Engineer: The target is a zinc finger CHC2-type domain-containing protein from Streptosporangium minutum.

Target sequence: MLRRRPHDRTRPAQERLTHEGITVINTFSDREIFLIQRASPIDGIVSDYVPLHRTDDGHLAGPCPFQPKDSTHEIKVLPQRGLWICFGCVDGGDVIGFIRKRHNLTYVQAAERLLRELDDVR

Starting minibinder: RPSGVSKEEVRRLLRRLVRRGERRRRRSDDAYDRYRFIVALIAVYEDGEHDPVEAPLRRLLAEQ

Predicted structure:
């Protein structure tokens, strides 16, 4: 039987193994997550995938980017709050959650992708 | 569809769901996603769109 490494089971900084459960791996501080979110405006990010138009309530709306193109699902974006929602999918969240769902990633992978995209745009 | 739920009742129910979501949000990426969805529902409700929030709220409550 081949094990990865004995000390990997004793690394509490990235992932905890407890009798109560497993905490989501958190390689980013709350401050780093906040800065990623501020640098990645939800309306700008979503508009890379689907066209958005303004609605009467000051929000944005467009075709749902999580469904086939002939779907009637619509995504709503609240740019002042940094949030999106699709009532058809019964789902919503922040920009990291959007990238997570759009590309089927973990939370950490989505945050890392957003950071890479910021560096590439420079 | 006629609404039998007052604004105060909706706010109370949403606050209960947020507290449950906060307790669970660190268990998995999926638990965190559910928490952020509840926050997005509250945001839509606070911005004046009440009717589309009712069905998702009822669905979340029925999962208890």
């Amino acid at each position: 039987m081949l094990r990865r490494r004995p000390h990997d089971r004793t690394r509490p900084a990235q992932e905890r193994l407890t009798h109560e459960g497993i905490t989501v791996i958190n390689t980013f501080s709350d401050r780093e997550i906040f800065l990623i979110q501020r640098a990645s405006p939800i309306d700008g990010i979503v508009s890379d995938y689907v066209p958005l138009h303004r609605t009467d309530d000051g929000h944005l709306a467009g075709p749902c980017p999580f469904q086939p193109k002939d779907s009637t699902h619509e995504i709503k974006v609240l740019p002042q709050r940094g949030l999106w929602i699709c009532f058809g999918c019964v789902d919503g969240g922040d920009v990291i959650g959007f990238i997570r769902k759009r590309h089927n990633l973990t939370y950490v992978q989505a945050a890392e992708r957003l950071l890479r995209e910021l560096d590439d745009v420079r | 569809r006629p609404s039998g739920v007052s604004k105060e009742e909706v706010r109370r129910l949403l606050r209960r769901l947020v507290r449950r979501g906060e307790r669970r949000r660190r268990r998995s990426d999926d638990a965190y996603d559910r928490y952020r969805f509840i926050v997005a529902l509250i945001a839509v409700y606070e911005d004046g769109e009440h009717d589309p929030v009712e069905a998702p709220l009822r669905r979340l409550l029925a999962e208890q």

Analyst: All structures and outcomes here come from computation, with no affinity measured.

Engineer: What does Asp29Leu + Asp47Tyr do to the binder?

Analyst: It gives a large predicted loss, so the start remains the working design. In the binder's second helix, Asp29 forms a salt bridge with target Arg100 and a hydrogen bond to target Tyr107's backbone, while Asp47 engages target His59 and Arg81. The mutant cannot be placed reliably, plausibly because neither new side chain can pair with arginine by charge.

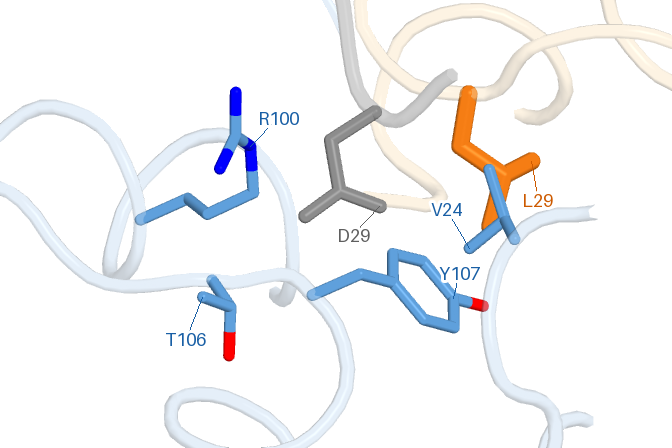
Asp29Leu laid onto the earlier pose near target Arg100 and Tyr107, with the old side chain gray, the new orange and target residues blue. Here and below, any dashes link polar atoms that lie close in one sampled model; the description keeps to bonds found in a majority of the models.

Engineer: How about Arg26His + Phe37Ala?

Analyst: Predicted affinity is essentially unchanged, and neither is kept. Position 26, in the first helix, only grazes the target either way. Ala37, in the second, retains target Asp91 and Gly92 but loses the phenyl ring's reach to Ile85 and Val90. The binder shifts, and new contacts with target Phe87 and Val90 may compensate.

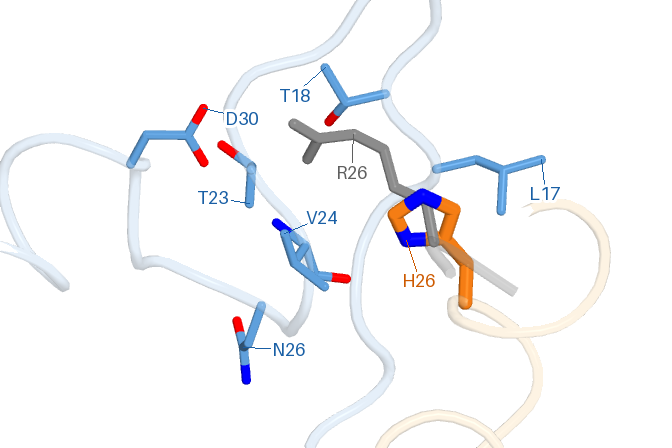
Arg26His near target Thr23 and Val24.

Engineer: And Arg36Tyr + Glu63Arg?

Analyst: That is predicted to boost binding greatly, and becomes the working design. Arg36, in the second helix, had a salt bridge with target Asp94. Tyrosine instead lies against target Gly93 and Asp94 and hydrogen-bonds to Gln37, and binder Arg25 and Arg26 now pair with target Asp30. A flat ring may suit the exposed backbone at glycine. Position 63 makes no steady contact either way, though its contribution cannot be separated.

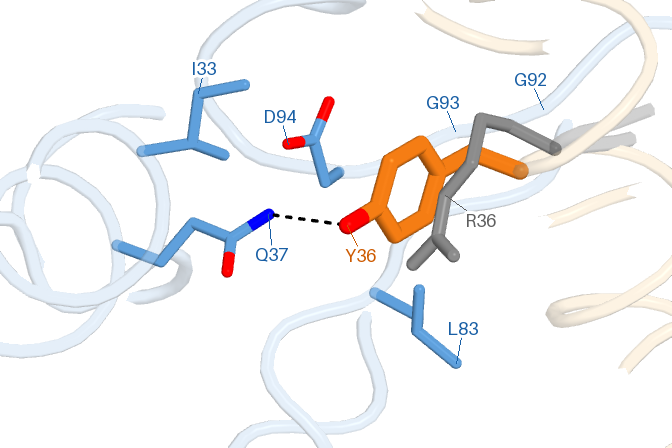
Arg36Tyr with target Gln37, Gly93 and Asp94.

Engineer: What happens with Phe37Thr + Ala43Val?

Analyst: Predicted affinity is lower, so both are dropped. Thr37 hydrogen-bonds to target Gly92's backbone but gives up hydrophobic Ile85 and Val90. Further along the helix, Val43 adds target Leu78 and Leu83 to alanine's Arg81 contact, while binder Glu46 and Asp47 lose their salt bridges to that arginine. Either set of lost contacts could matter.

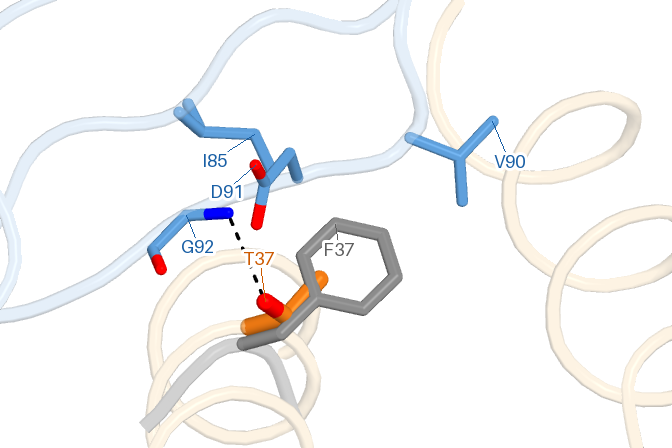
Phe37Thr with target Ile85, Val90, Asp91 and Gly92.

Engineer: And Phe37Met + Asp47Glu?

Analyst: A predicted loss, leaving the working design as it is. Methionine keeps most of phenylalanine's neighbors but misses target Ile85. Glu47 preserves the hydrogen bond to target His59 and the salt bridge to Arg81. Similar chemistry may not be enough when shape and length differ.

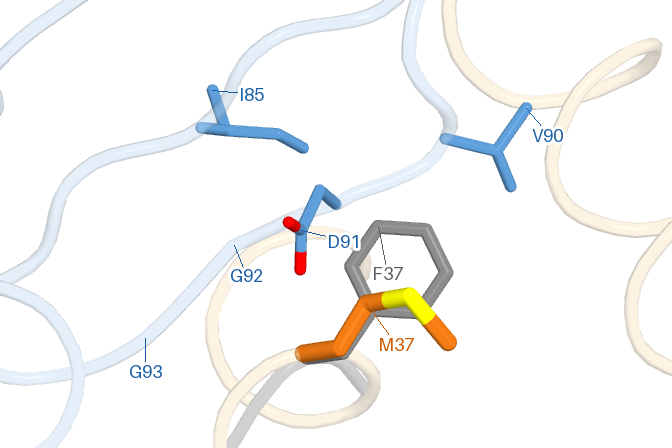
Phe37Met with target Ile85, Val90 and Gly92.

Engineer: What about Phe37Ala + Ala43Val?

Analyst: This is predicted to diminish binding sharply, and is discarded. Binder Phe37's contacts from target Ile85 to Gly92 and Ala43's with Arg81 give way to an uncertain placement. Ala37 was tolerated earlier, with a shifted pose, so its cost seems to depend on the surrounding sequence.

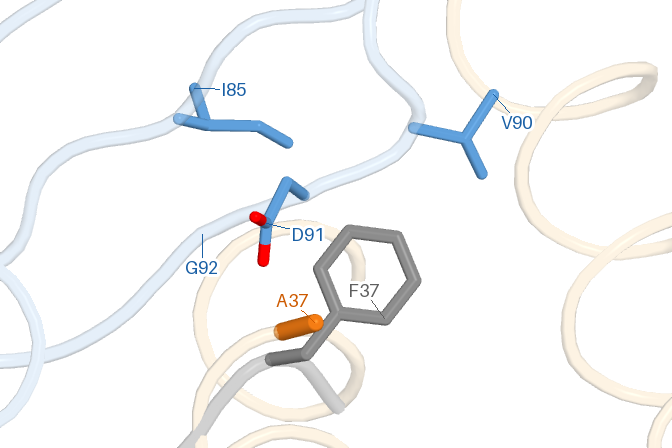
Phe37Ala with target Ile85, Val90 and Asp91.

Engineer: How does Arg26His + Leu41Met + Ala43Ile + Val44Met fare?

Analyst: Predicted affinity is much lower, and none is kept. His26 trades a salt bridge with target Asp30 for a hydrogen bond. In the second helix, Met41 loosens contact with target Ile85, Ile43 adds Leu78, and Met44 adds His59. Binder Glu46 and Asp47 lose their pairing with target Arg81, so the combined bulk may disturb that polar edge.

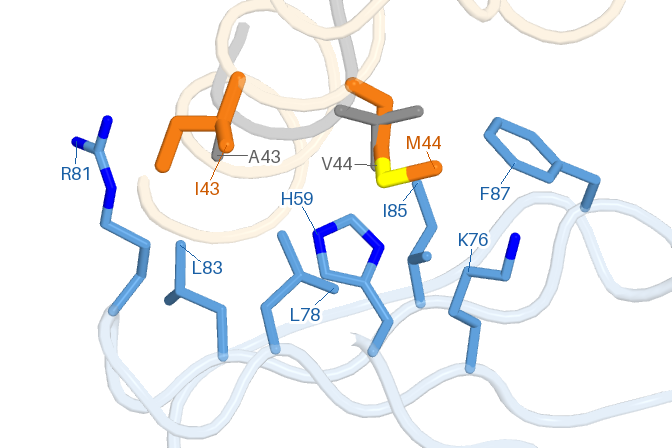
Val44Met + Ala43Ile with target His59, Leu78, Arg81 and Phe87.

Engineer: What does Tyr32Arg + Pro56Ala give?

Analyst: A predicted gain, and a new working design. In the second helix, Tyr32 touched target Asp94, Ile96 and Tyr107, whereas arginine keeps just Tyr107. Ala56, in the third helix, brushes target Phe87 and Val90, where proline had no steady contact. Binder Asp30 regains a salt bridge with target Arg100, and Tyr36 reaches Leu83. Removing proline might also steady the helix, though neither replacement is isolated.

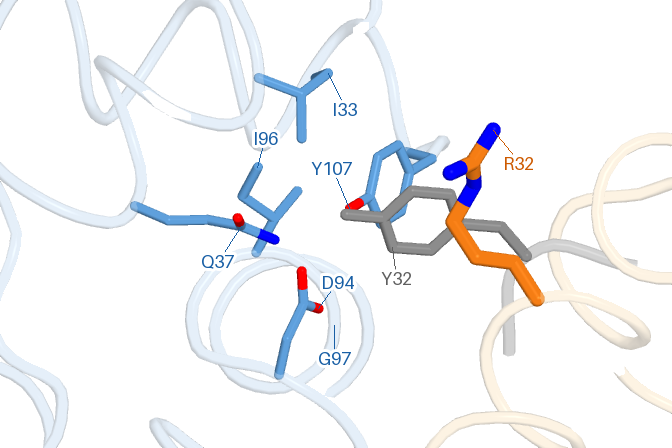
Tyr32Arg with target Asp94, Ile96 and Tyr107.

Engineer: And Val18Leu + Ala43Val?

Analyst: Predicted affinity is higher, so both carry forward. Position 18, in the first helix, has no steady target contact before or after. Val43 keeps target Arg81 and adds Leu78, plausibly filling a small hydrophobic gap. Its earlier losses came alongside Phe37 replacements, although Leu18 could also be helping here through the binder's fold.

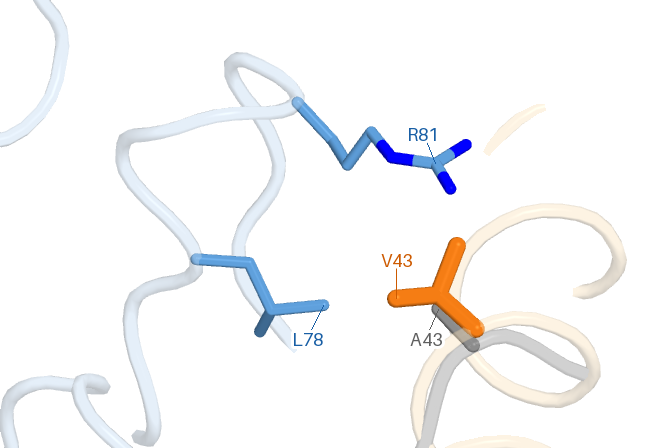
Ala43Val with target Leu78 and Arg81.

Engineer: What about Val39Glu + Leu41Met + Arg59Glu + Leu60Phe?

Analyst: The set is predicted to boost binding and joins the working design. Glu39, in the second helix, retains valine's contact with target Leu83 and adds a salt bridge to Arg81. Met41 loses target Phe87 and only skims Ile85. In the third helix, Glu59 gives up hydrogen bonds to the backbone of target Phe87 and Gly88 but stays against Val90, which position 60 still just brushes. The new charge pair is a plausible but unproven cause.

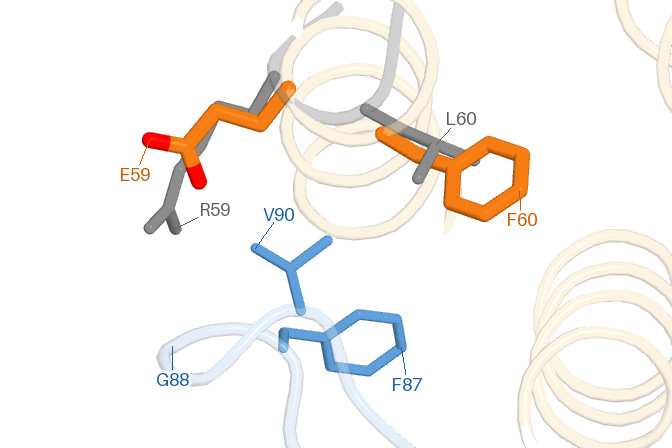
Arg59Glu + Leu60Phe with target Phe87, Gly88 and Val90.

Engineer: Does Glu49Asp + Ala56Leu change anything?

Analyst: There is no clear predicted change, so the working design stands. In the binder's loop, Asp49 still pairs with target Lys76 and still sits near the like charge of Asp57. Leu56 rests against target Ile85, Phe87 and Val90, but binder Val44 loses Phe87, perhaps offsetting that.

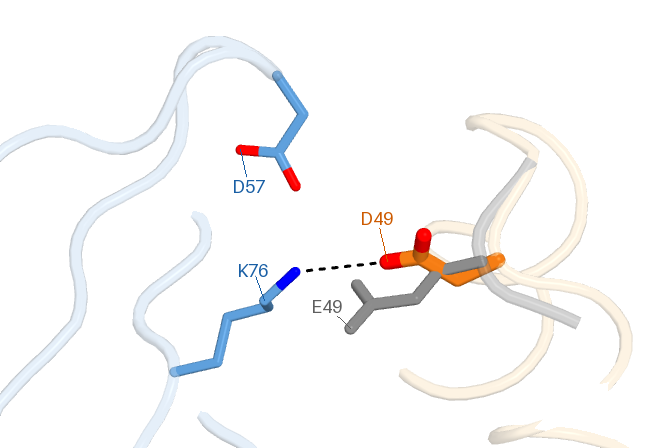
Glu49Asp with target Asp57 and Lys76.

Engineer: And Arg26Lys + Asp33Glu + Ala40Pro + Glu49Gln?

Analyst: A large predicted loss rules this mutant out. Binder Arg26, Asp33 and Glu49 paired with target Asp30, Arg100 and Lys76 respectively, and Ala40 nestled against Leu83 and Ile85. No dependable binding geometry remains. Proline in the middle of the main contact helix is a natural suspect, since it interrupts backbone hydrogen bonding.

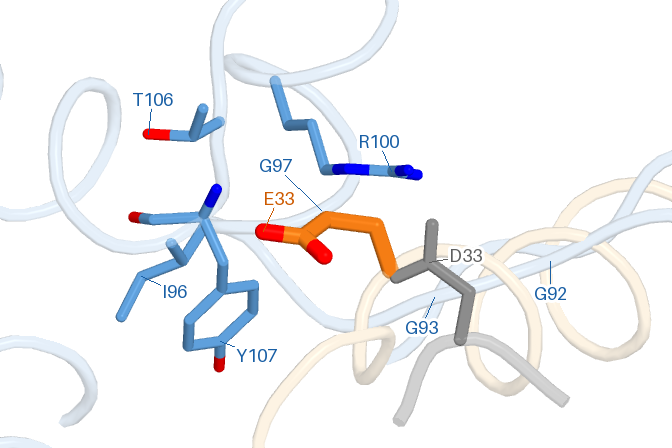
Asp33Glu laid onto the earlier pose near target Gly97 and Arg100.

Engineer: How about Arg26His + Asp51Gly?

Analyst: Predicted affinity holds level, and neither is adopted. His26 again swaps the salt bridge to target Asp30 for a hydrogen bond, suggesting that this charge pair is dispensable. Position 51, in the third helix, has no steady contact in either form.

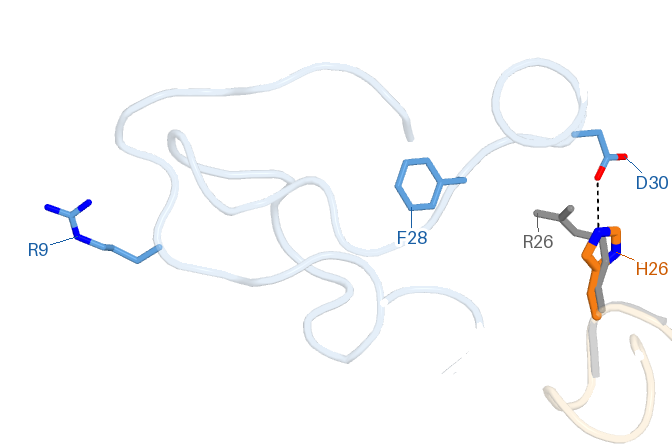
Arg26His with target Phe28 and Asp30.

Engineer: And Val44Met + Asp51Gly?

Analyst: The prediction is about the same, so the working design stays. Met44 keeps valine's contacts with target Leu78 and Phe87 and extends to His59, while binder Glu49 loses its salt bridge to Lys76. Gly51 remains uninvolved. The hydrophobic patch apparently accepts a longer chain without rewarding it.

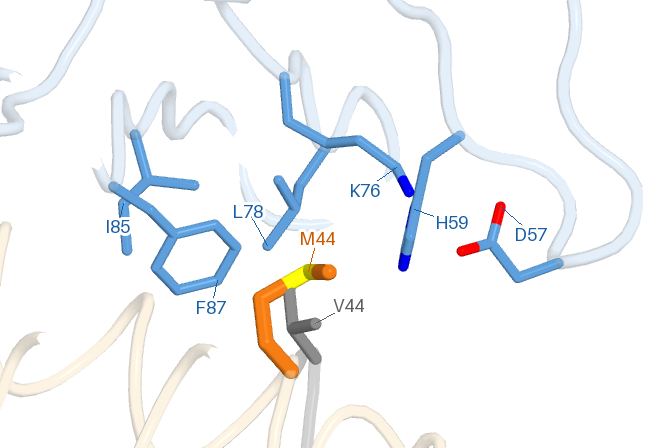
Val44Met with target His59, Lys76, Leu78 and Phe87.

Engineer: What happens with Arg26Tyr + Tyr36Gln + Ala40Met + Asp47Leu?

Analyst: It is predicted to diminish binding severely, and is set aside. The replacements remove binder Arg26's pairing with target Asp30, Tyr36's ring over Gly93 and Asp47's hydrogen bond to His59. Methionine may also crowd target Leu83 and Ile85, where alanine fitted. With no trustworthy placement, the causes cannot be separated.

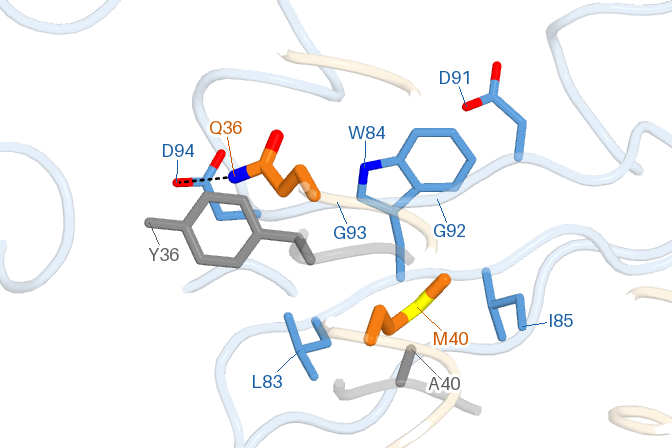
Tyr36Gln + Ala40Met with target Leu83, Ile85, Gly93 and Asp94.

Engineer: And Tyr36Gln + Val43His + Ala56Leu + Phe60Ile?

Analyst: Predicted affinity is far lower, and nothing carries forward. Gln36 hydrogen-bonds to target Asp94 but loses Gln37 and Leu83. His43 hydrogen-bonds to target Arg81 and leaves Leu78, while binder Glu39 loses its salt bridge. Leu56 settles against target Phe87 and Val90, and Ile60 loses touch with Val90. The new hydrogen bonds seem a poor exchange for hydrophobic contact and charge pairing.

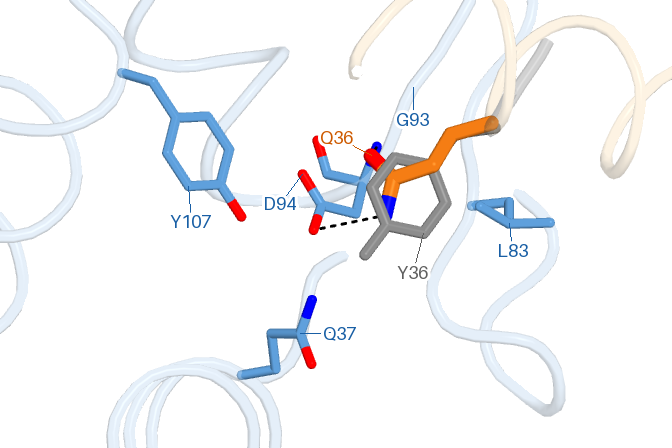
Tyr36Gln with target Gln37, Leu83, Gly93 and Asp94.

Engineer: What about Arg32Ala + Phe37Arg + Asp47Asn + Val53Ile?

Analyst: That brings a steep predicted loss and is not kept. Binder Arg32 touched target Tyr107, Asp47 bonded to His59, and Val53, in the third helix, met Phe87. The mutant has no reliable docking position. Arg37 would put a charge beside hydrophobic target Ile85 and Val90, which is one possible cause.

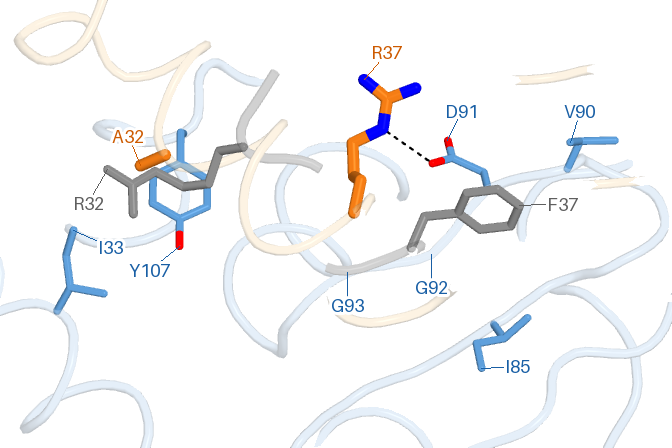
Phe37Arg + Arg32Ala with target Ile85, Val90 and Tyr107.

Engineer: And Phe37Thr + Val44Met?

Analyst: Predicted affinity hardly moves, and the working design is retained. Thr37 again exchanges target Ile85 and Val90 for a hydrogen bond to Gly92's backbone. Met44 adds target His59 and Lys76, though binder Glu49 loses its salt bridge. Binder Ala56 and Phe60 close in on target Val90, perhaps covering for the missing ring.

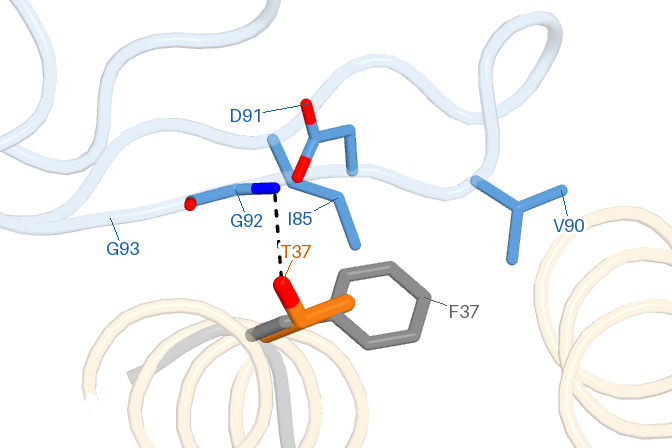
Phe37Thr with target Val90, Asp91 and Gly92.

Engineer: How does Phe37Glu + Asp47Glu fare?

Analyst: It is predicted to diminish binding greatly, and is dropped. Phe37's hydrophobic contacts and Asp47's bond to target His59 give way to an unresolved placement. Glu37 would bring negative charge next to target Asp91, and Glu47 would remain near Asp57, so repulsion is plausible.

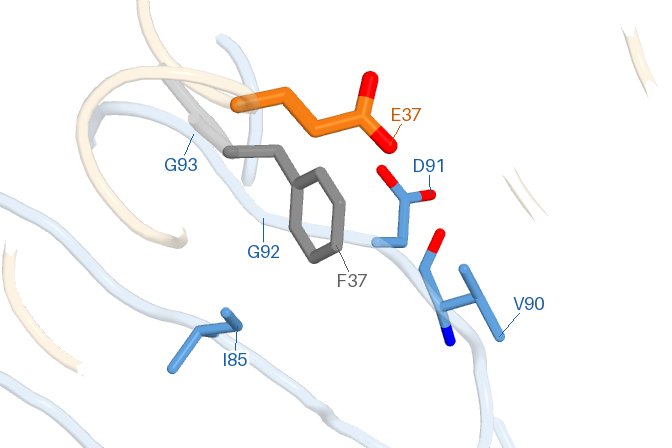
Phe37Glu with target Ile85, Val90 and Asp91.

Engineer: Which design is best overall?

Analyst: The working design completed by Val39Glu + Leu41Met + Arg59Glu + Leu60Phe. Its interface is confidently modelled, and its predicted affinity is far higher than the start's.

Final minibinder: RPSGVSKEEVRRLLRRLLRRGERRRRRSDDARDRYYFIEAMIVVYEDGEHDPVEAALREFLARQ

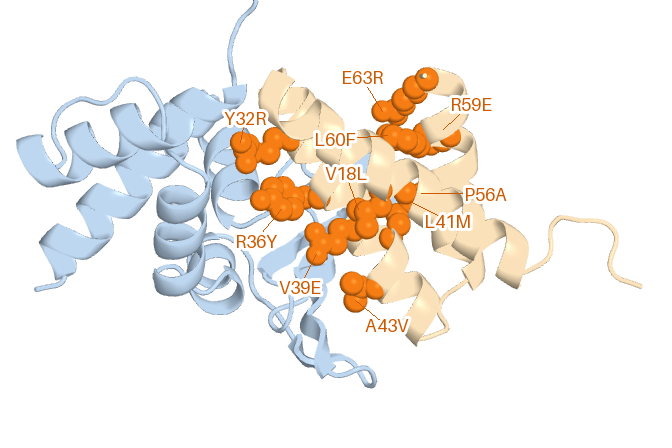
The whole final complex, with the target pale blue, the binder pale orange and side chains that differ from the start as orange spheres.

Engineer: What does this target want from a binder?

Analyst: The predictions favor a helix laid across the target's hydrophobic strand residues Leu78, Leu83, Ile85 and Val90, and the neighboring Phe87. On the binder, that means tyrosine at 36 over target Gly93, small alanine at 40, and modest hydrophobic side chains at 43 and 44. Phenylalanine is the most dependable choice at 37, although alanine and threonine are tolerated in some settings.

Around that core, they favor acidic binder residues at 29, 30 and 33 facing target Arg100, glutamate at 39 facing Arg81, and aspartate at 47 bonding to His59. Positions 26 and 51 are more forgiving.

They weigh against charge at 37, glutamine at 36, proline or bulk at 40, enlarging 43 and 44 together, and replacing Asp47. Those warnings all come from combined replacements, so the share of each remains an inference.